Mutating a minibinder against a pRiA4b Orf3-like protein

The target was a plasmid pRiA4b Orf3-like domain-containing protein from Pseudomonadota, possibly a single domain of it. Its site combined helices and loops, with aliphatic and aromatic side chains, accessible backbone and scattered charges.

Target sequence: MADAARIYRLHIVVAEIAPPIWREIELRSDMTLTGLHGVIQALMGWHDYHLWAFWHDSQRFEPADLEEGGKSDPGTDPAVLTLGELLQKPRATLRYNYDFGDDWWLEITLISVGDSQPKLRYPRCLAGERAGPPEDCGGLPGFEELLAARTNPRSKHVKELLAWAGPDWNPEKFDLTLTNKILAALPVPRQLH

The starting minibinder, 63 residues long: MRRRLTEQEVENVLRIARELVREYRETGERHYLLKFLRHVQKEGPYANPEGYRELMELVEEVD

All structures and binding effects described here were computed, and none was measured. Each mutant was compared with the parent sequence, the best design up to that point.

The Gln41→Leu, Pro49→Phe mutant was predicted to bind far less avidly than the parent sequence. In the binder's second helix, Gln41 had hydrogen-bonded to the backbone of target Ala42 and rested against Gly45 and Ile182, whereas Pro49, in the third helix, had no stable partner. The mutant could not be placed reliably on the target. Leucine cannot form that side-chain hydrogen bond, a plausible cost, though the phenylalanine may also have mattered.

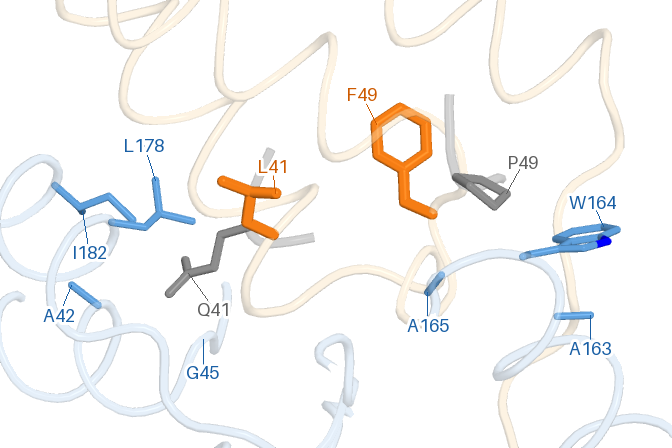
Gln41→Leu and Pro49→Phe overlaid on the parent pose near target Ala42, Trp164 and Ile182, with old side chains gray, new ones orange and target residues blue. Here and below, any dashes link polar atoms that lie close in one sampled model; only those that persist from model to model count as bonds in the text.

With Arg2→Gly and Arg30→Lys, the modelled interaction was severely undermined. Binder Arg30, in the second helix, had hydrogen-bonded to the backbone of target Ala185 and Leu186, while Arg2, in the N-terminal loop, made no lasting contact. No convincing binding mode emerged. Either lysine's shorter reach or glycine's flexibility could have contributed.

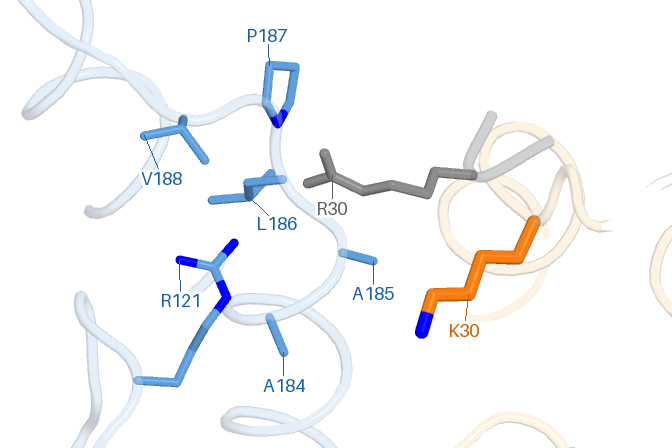
Arg30→Lys overlaid on the parent pose, with target Arg121, Ala185 and Leu186.

Arg2→Ile with Glu60→Asp seemed to enhance predicted affinity, and both were carried forward. Where arginine had found no steady partner, Ile2 settled against target Leu146, Ala165 and Trp169, a nonpolar surface suited to a branched hydrocarbon. Position 60, previously free in the third helix, now just grazed target Lys181. Isoleucine looked the likelier contributor, but was not tested alone.

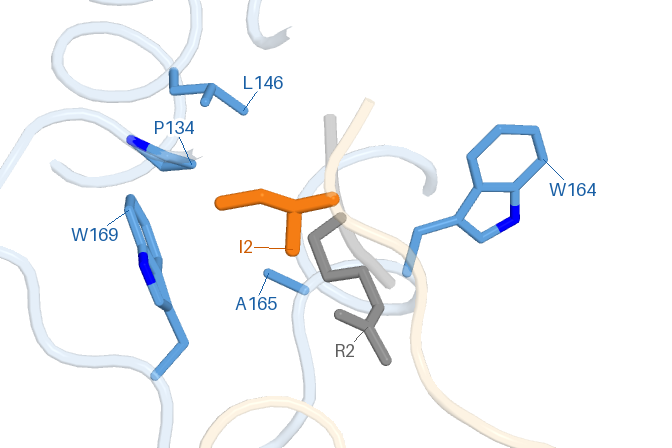
Arg2→Ile with target Leu146, Ala165 and Trp169.

The Gln41→Leu, Pro49→Asp form was computed to grip the target far less tightly than its parent, and had no dependable pose. Binder Pro49 had been brushing target Asp168, so an aspartate there risked repulsion. The mutant also gave up the amide that bonded to target Ala42, and a second large loss involving Leu41 strengthened the suspicion that this bond mattered.

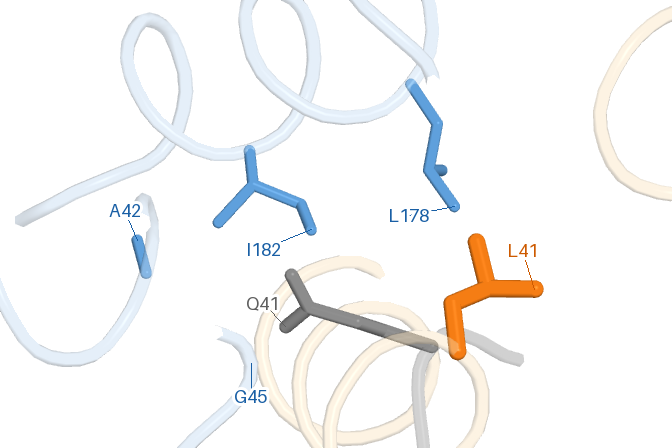
Gln41→Leu superposed on the parent pose, with target Ala42, Gly45, Leu178 and Ile182.

When Gln8→Glu and Arg30→Lys went into the binder, predicted affinity rose, and this became the parent sequence. Position 8, in the first helix, stayed off the interface. Arg30 had by now only skimmed target Ala184 to Leu186, and Lys30 sat near the like-charged target Arg121, which hardly explained a gain. Elsewhere, binder Met1 and Ile2 gained packing against target Trp164, and binder Arg4 against Pro167, although binder Asp63 lost its salt bridge to Lys181. Lysine at position 30 was evidently tolerable in this background.

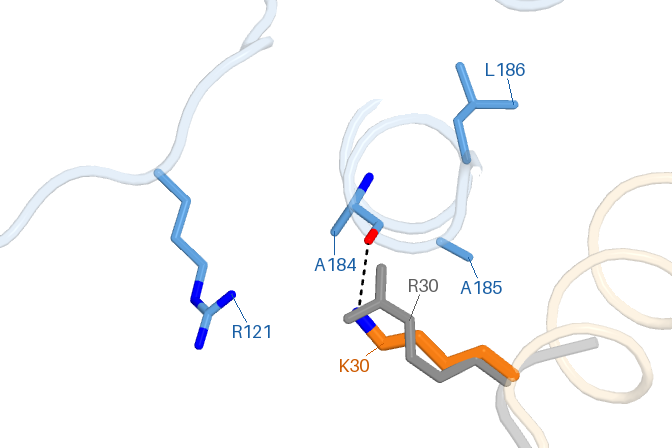
Arg30→Lys with target Arg121, Ala184, Ala185 and Leu186.

The mutant combining Arg3→Asp, Lys30→Glu and Leu37→Arg was expected to bind much less avidly than the parent sequence. Binder Arg3 had paired its backbone with that of target Trp164, and Leu37, in the second helix, had lain against target Leu178, Lys181 and Ile182. No reliable pose remained. Glutamate might have suited nearby target Arg121, but putting arginine into a largely hydrophobic patch beside a lysine probably outweighed any benefit.

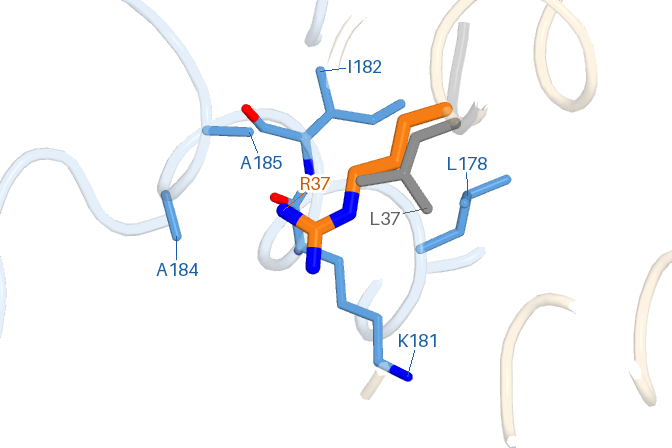
Leu37→Arg overlaid on the parent pose, with target Leu178, Lys181 and Ile182.

Owing to Arg4→Gly, Leu37→Phe and Tyr46→Phe, the computed interaction was greatly weakened, leaving the binder's placement uncertain. Every mutation struck an interface residue. Besides Leu37 on the target helix, binder Arg4 had bonded backbone to backbone with target Trp164 and lain along Gly166 and Pro167, while Tyr46, in the second helix, had met target Trp169. A looser loop, a bulky ring or a missing hydroxyl could each have been responsible.

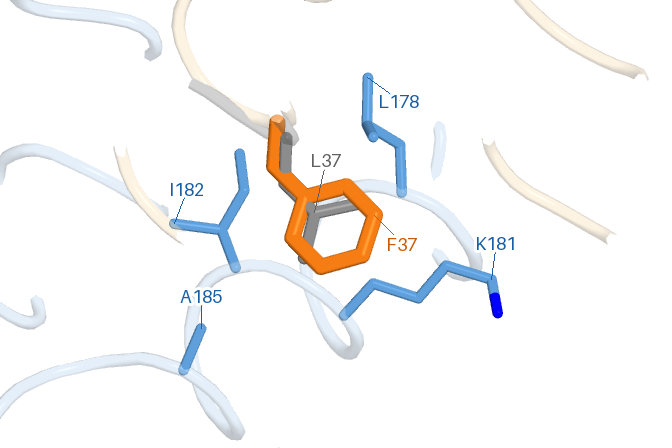
Leu37→Phe with target Leu178, Lys181, Ile182 and Ala185.

His31→Glu and His39→Leu appeared to enhance affinity in the model, and both were kept. Neither second-helix position made steady contact before or after, so the effect was presumably indirect, perhaps because glutamate and leucine favor helices more than histidine does. Binder Arg3 gained packing against target Trp164 and binder Tyr46 against Ala165, which binder Ile2 released. The salt bridge from binder Asp63 to target Lys181 returned.

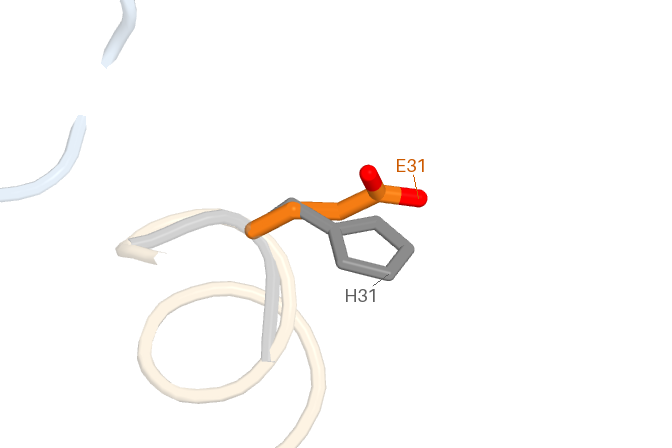
His31→Glu, with no target residue near enough to be drawn.

The Lys35→Glu, Arg38→Leu form was predicted to hold the target less tightly than the parent sequence. Both positions lay in the second helix, with 35 off the interface. Leu38 preserved arginine's packing against target Ile182 but not its hydrogen bond to the backbone of target Trp46, a possible source of the loss. Binder Pro49 also slipped off target Asp168.

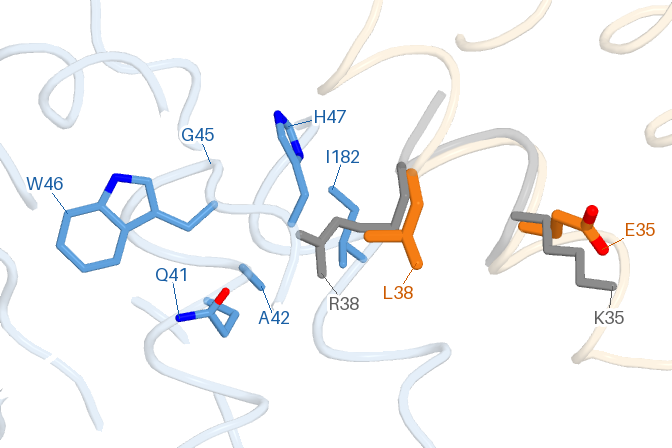
Arg38→Leu and Lys35→Glu with target Trp46, His47 and Ile182.

When Arg38→Leu was introduced with Asp63→Glu, computed affinity fell. Again leucine kept target Ile182 and forfeited the bond to Trp46. At the binder's C terminus, the longer glutamate only brushed target Lys181, where aspartate had formed a salt bridge. Packing against target Gly166, Asp168 and Trp169 disappeared too, so the disturbance extended beyond the mutated sites.

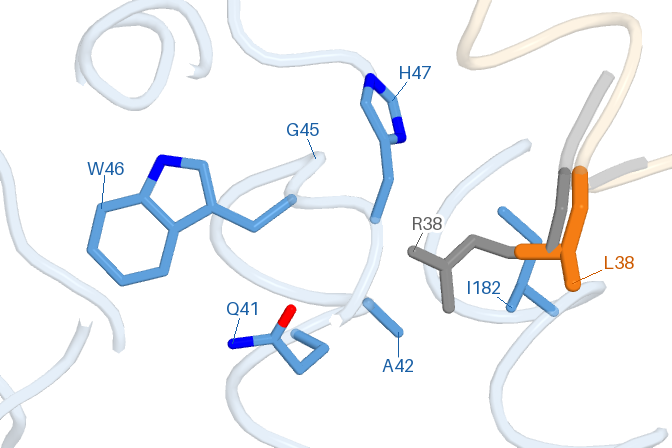
Arg38→Leu with target Gly45, Trp46 and Ile182.

With Lys35→Glu, Arg38→Leu and Gly44→Ala, the predicted interaction was reinforced, and all three entered the parent sequence. Leu38 still leaned on target Ile182 without the Trp46 bond, and Glu35 stayed free. Because those two mutations had lost ground in the same background, the improvement could be traced to Gly44→Ala. Yet neither residue at position 44 made steady target contact. Alanine probably stiffened the second helix, which presented much of the binding surface.

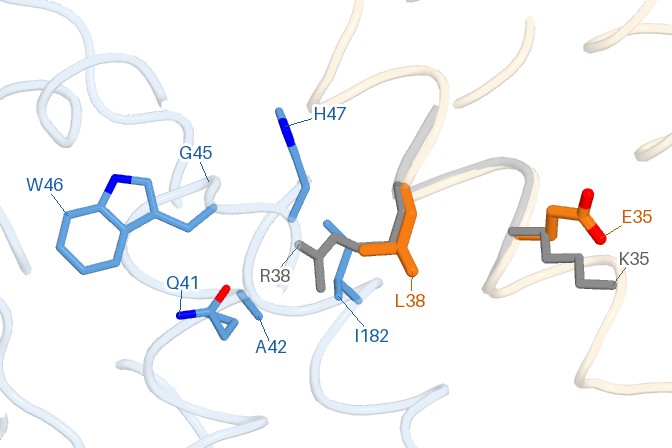
Arg38→Leu and Lys35→Glu with target Ala42, Trp46 and Ile182.

Ile2→Arg with Gln41→Glu seemed to diminish modelled affinity sharply. Binder Ile2 had only grazed target Ala163 and Trp164 in this parent, and arginine grazed Trp164 alone. Glu41 fitted against target Gly45, Leu178 and Ile182 but lost the Ala42 hydrogen bond, consistent with a carboxylate being unable to donate one. Burying its charge may also have been costly. Binder Met1 lost its backbone bond to target Trp164 as well.

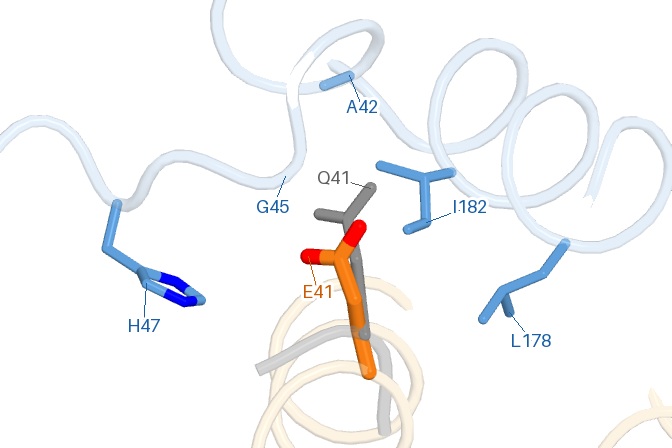
Gln41→Glu with target Ala42, Gly45, Leu178 and Ile182.

The Tyr46→Lys, Val59→Ile form was expected to grip far less tightly than the parent sequence. The binder's tyrosine had covered target Ala165 and Trp169, whereas lysine found no stable partner. In the third helix, Ile59 still met target Lys181 but lacked valine's backbone bond to it and its packing against Leu178. The backbone bonds from binder Met1 and Arg3 to target Trp164 also went, suggesting a broadly unsettled interface.

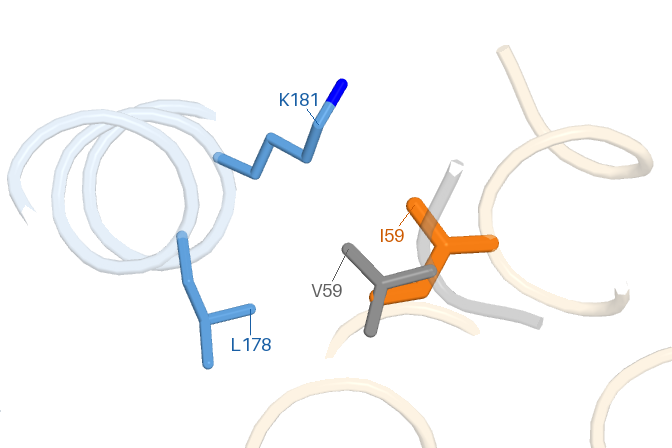
Val59→Ile with target Leu178 and Lys181.

On introducing Ile2→Trp and Asp63→Gly, predicted affinity dropped. Tryptophan reached target Pro134 and Leu146, beyond isoleucine's light touch on Ala163 and Trp164, and Gly63 replaced a marginal contact with a backbone bond to target Lys181. However, binder Met1 lost its bond to target Trp164, and packing against target Gly166 and Asp168 disappeared. The local gains may have come at the expense of the fit along that loop.

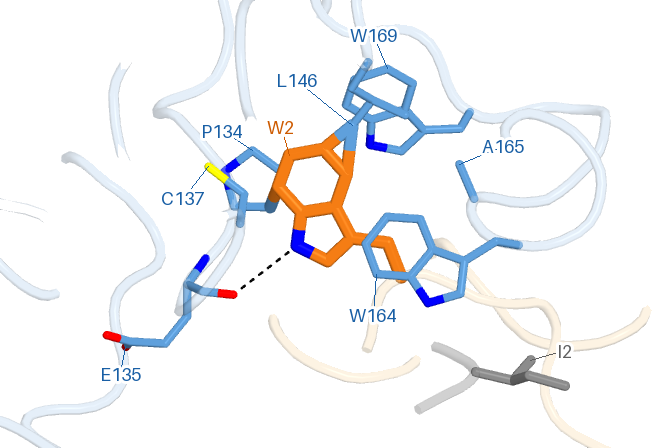
Ile2→Trp with the parent binder overlaid on the new pose, near target Pro134, Leu146 and Trp164.

The Leu38→Asp, Pro45→Glu mutant was computed to bind far less avidly than the parent sequence, with no trustworthy pose. Binder Leu38 had rested on target Ile182, a poor neighbor for a short carboxylate. Pro45, in the same helix, had skimmed target Ala165, Asp168 and Trp169, so glutamate there could have met a like charge. Either acid might have done the damage.

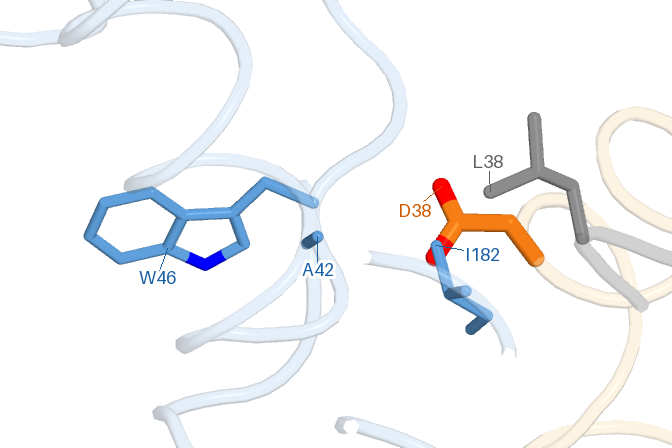
Leu38→Asp superposed on the parent pose, with target Ala42, Trp46 and Ile182.

Through Leu34→Tyr and Asp60→Leu, the modelled interaction was badly undermined. In the binder's second helix, Tyr34 kept leucine's contacts with target Ala185 and Leu186 and added Ile182 and Pro187, while Leu60 lost a faint contact with target Lys181. Meanwhile binder Leu38 left target Ile182, and binder Arg4 let go of Trp164 and Gly166. The larger ring may have displaced useful contacts while making its own.

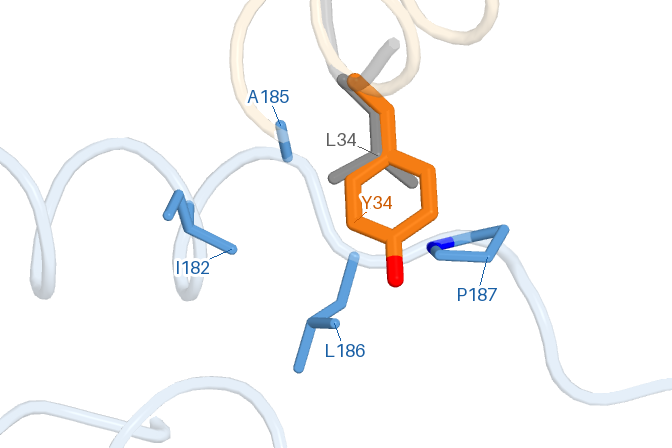
Leu34→Tyr with target Ile182, Ala185, Leu186 and Pro187.

Leu37→Tyr and Leu38→Tyr appeared to diminish predicted affinity greatly. The tyrosines retained the leucines' partners among target Leu178, Lys181 and Ile182, although binder Val59 lost its backbone bond to Lys181. The contacts explained little of so large a drop. The rings may simply have fitted less snugly.

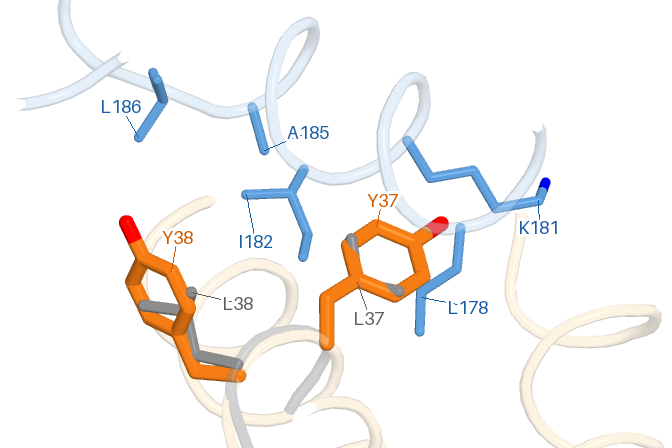
Leu37→Tyr and Leu38→Tyr with target Leu178, Lys181 and Ile182.

The Lys42→Tyr, Pro49→Lys form was predicted to grip about as tightly as the parent sequence, which was retained. In the second helix, Tyr42 kept lysine's packing against target His47 but lost its hydrogen bond to target Tyr49. Binder Lys49 lay against target Asp168 as proline had, without forming a salt bridge. Binder Tyr52 also lost its bond to target Lys173, so these hydrogen bonds were apparently dispensable or compensated.

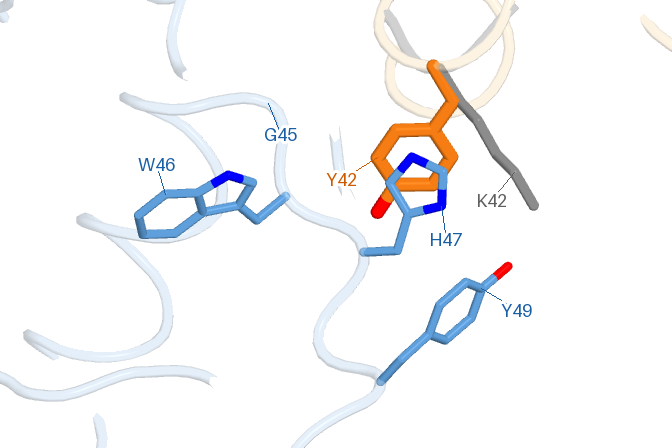
Lys42→Tyr with target Gly45, Trp46, His47 and Tyr49.

The best design overall carried Arg2→Ile, Gln8→Glu, Arg30→Lys, His31→Glu, Lys35→Glu, Arg38→Leu, His39→Leu, Gly44→Ala and Glu60→Asp. It was predicted to bind far better than the starting minibinder, through a confidently modelled interface.

Its sequence: MIRRLTEEEVENVLRIARELVREYRETGEKEYLLEFLLLVQKEAPYANPEGYRELMELVDEVD

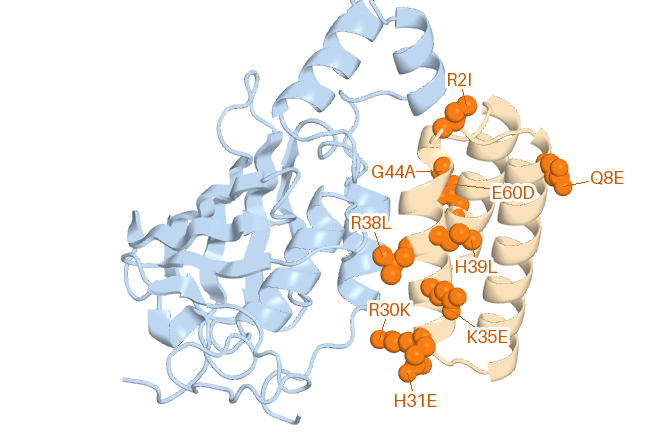
The whole final complex, with the target pale blue, the binder pale orange and side chains that differ from the start as orange spheres.

Taken together, the predictions favored a binder that laid modest aliphatic side chains along target Leu178 to Leu186: leucines at binder positions 33, 34, 37 and 38, and valine at 59. Arginine also served at 38, and leucine there prevailed only alongside Ala44. They favored a neutral hydrogen-bond donor, binder Gln41, facing the backbone of target Ala42, and an aromatic ring, binder Tyr46, over target Ala165 and Trp169. The binder's N-terminal loop did best with isoleucine at position 2 and with the backbone of Met1, Arg3 and Arg4 bonded to target Trp164. Helix-forming residues off the interface appeared useful, most clearly Ala44, while positions 42 and 49 allowed some variation.

Since the mutations came in groups, the warnings remained inferences. The predictions disfavored aromatic bulk at binder positions 34, 37 and 38, arginine at 37, aspartate at 38, leucine or glutamate at 41, lysine at 46, acids facing target Asp168, and glycine in the N-terminal loop.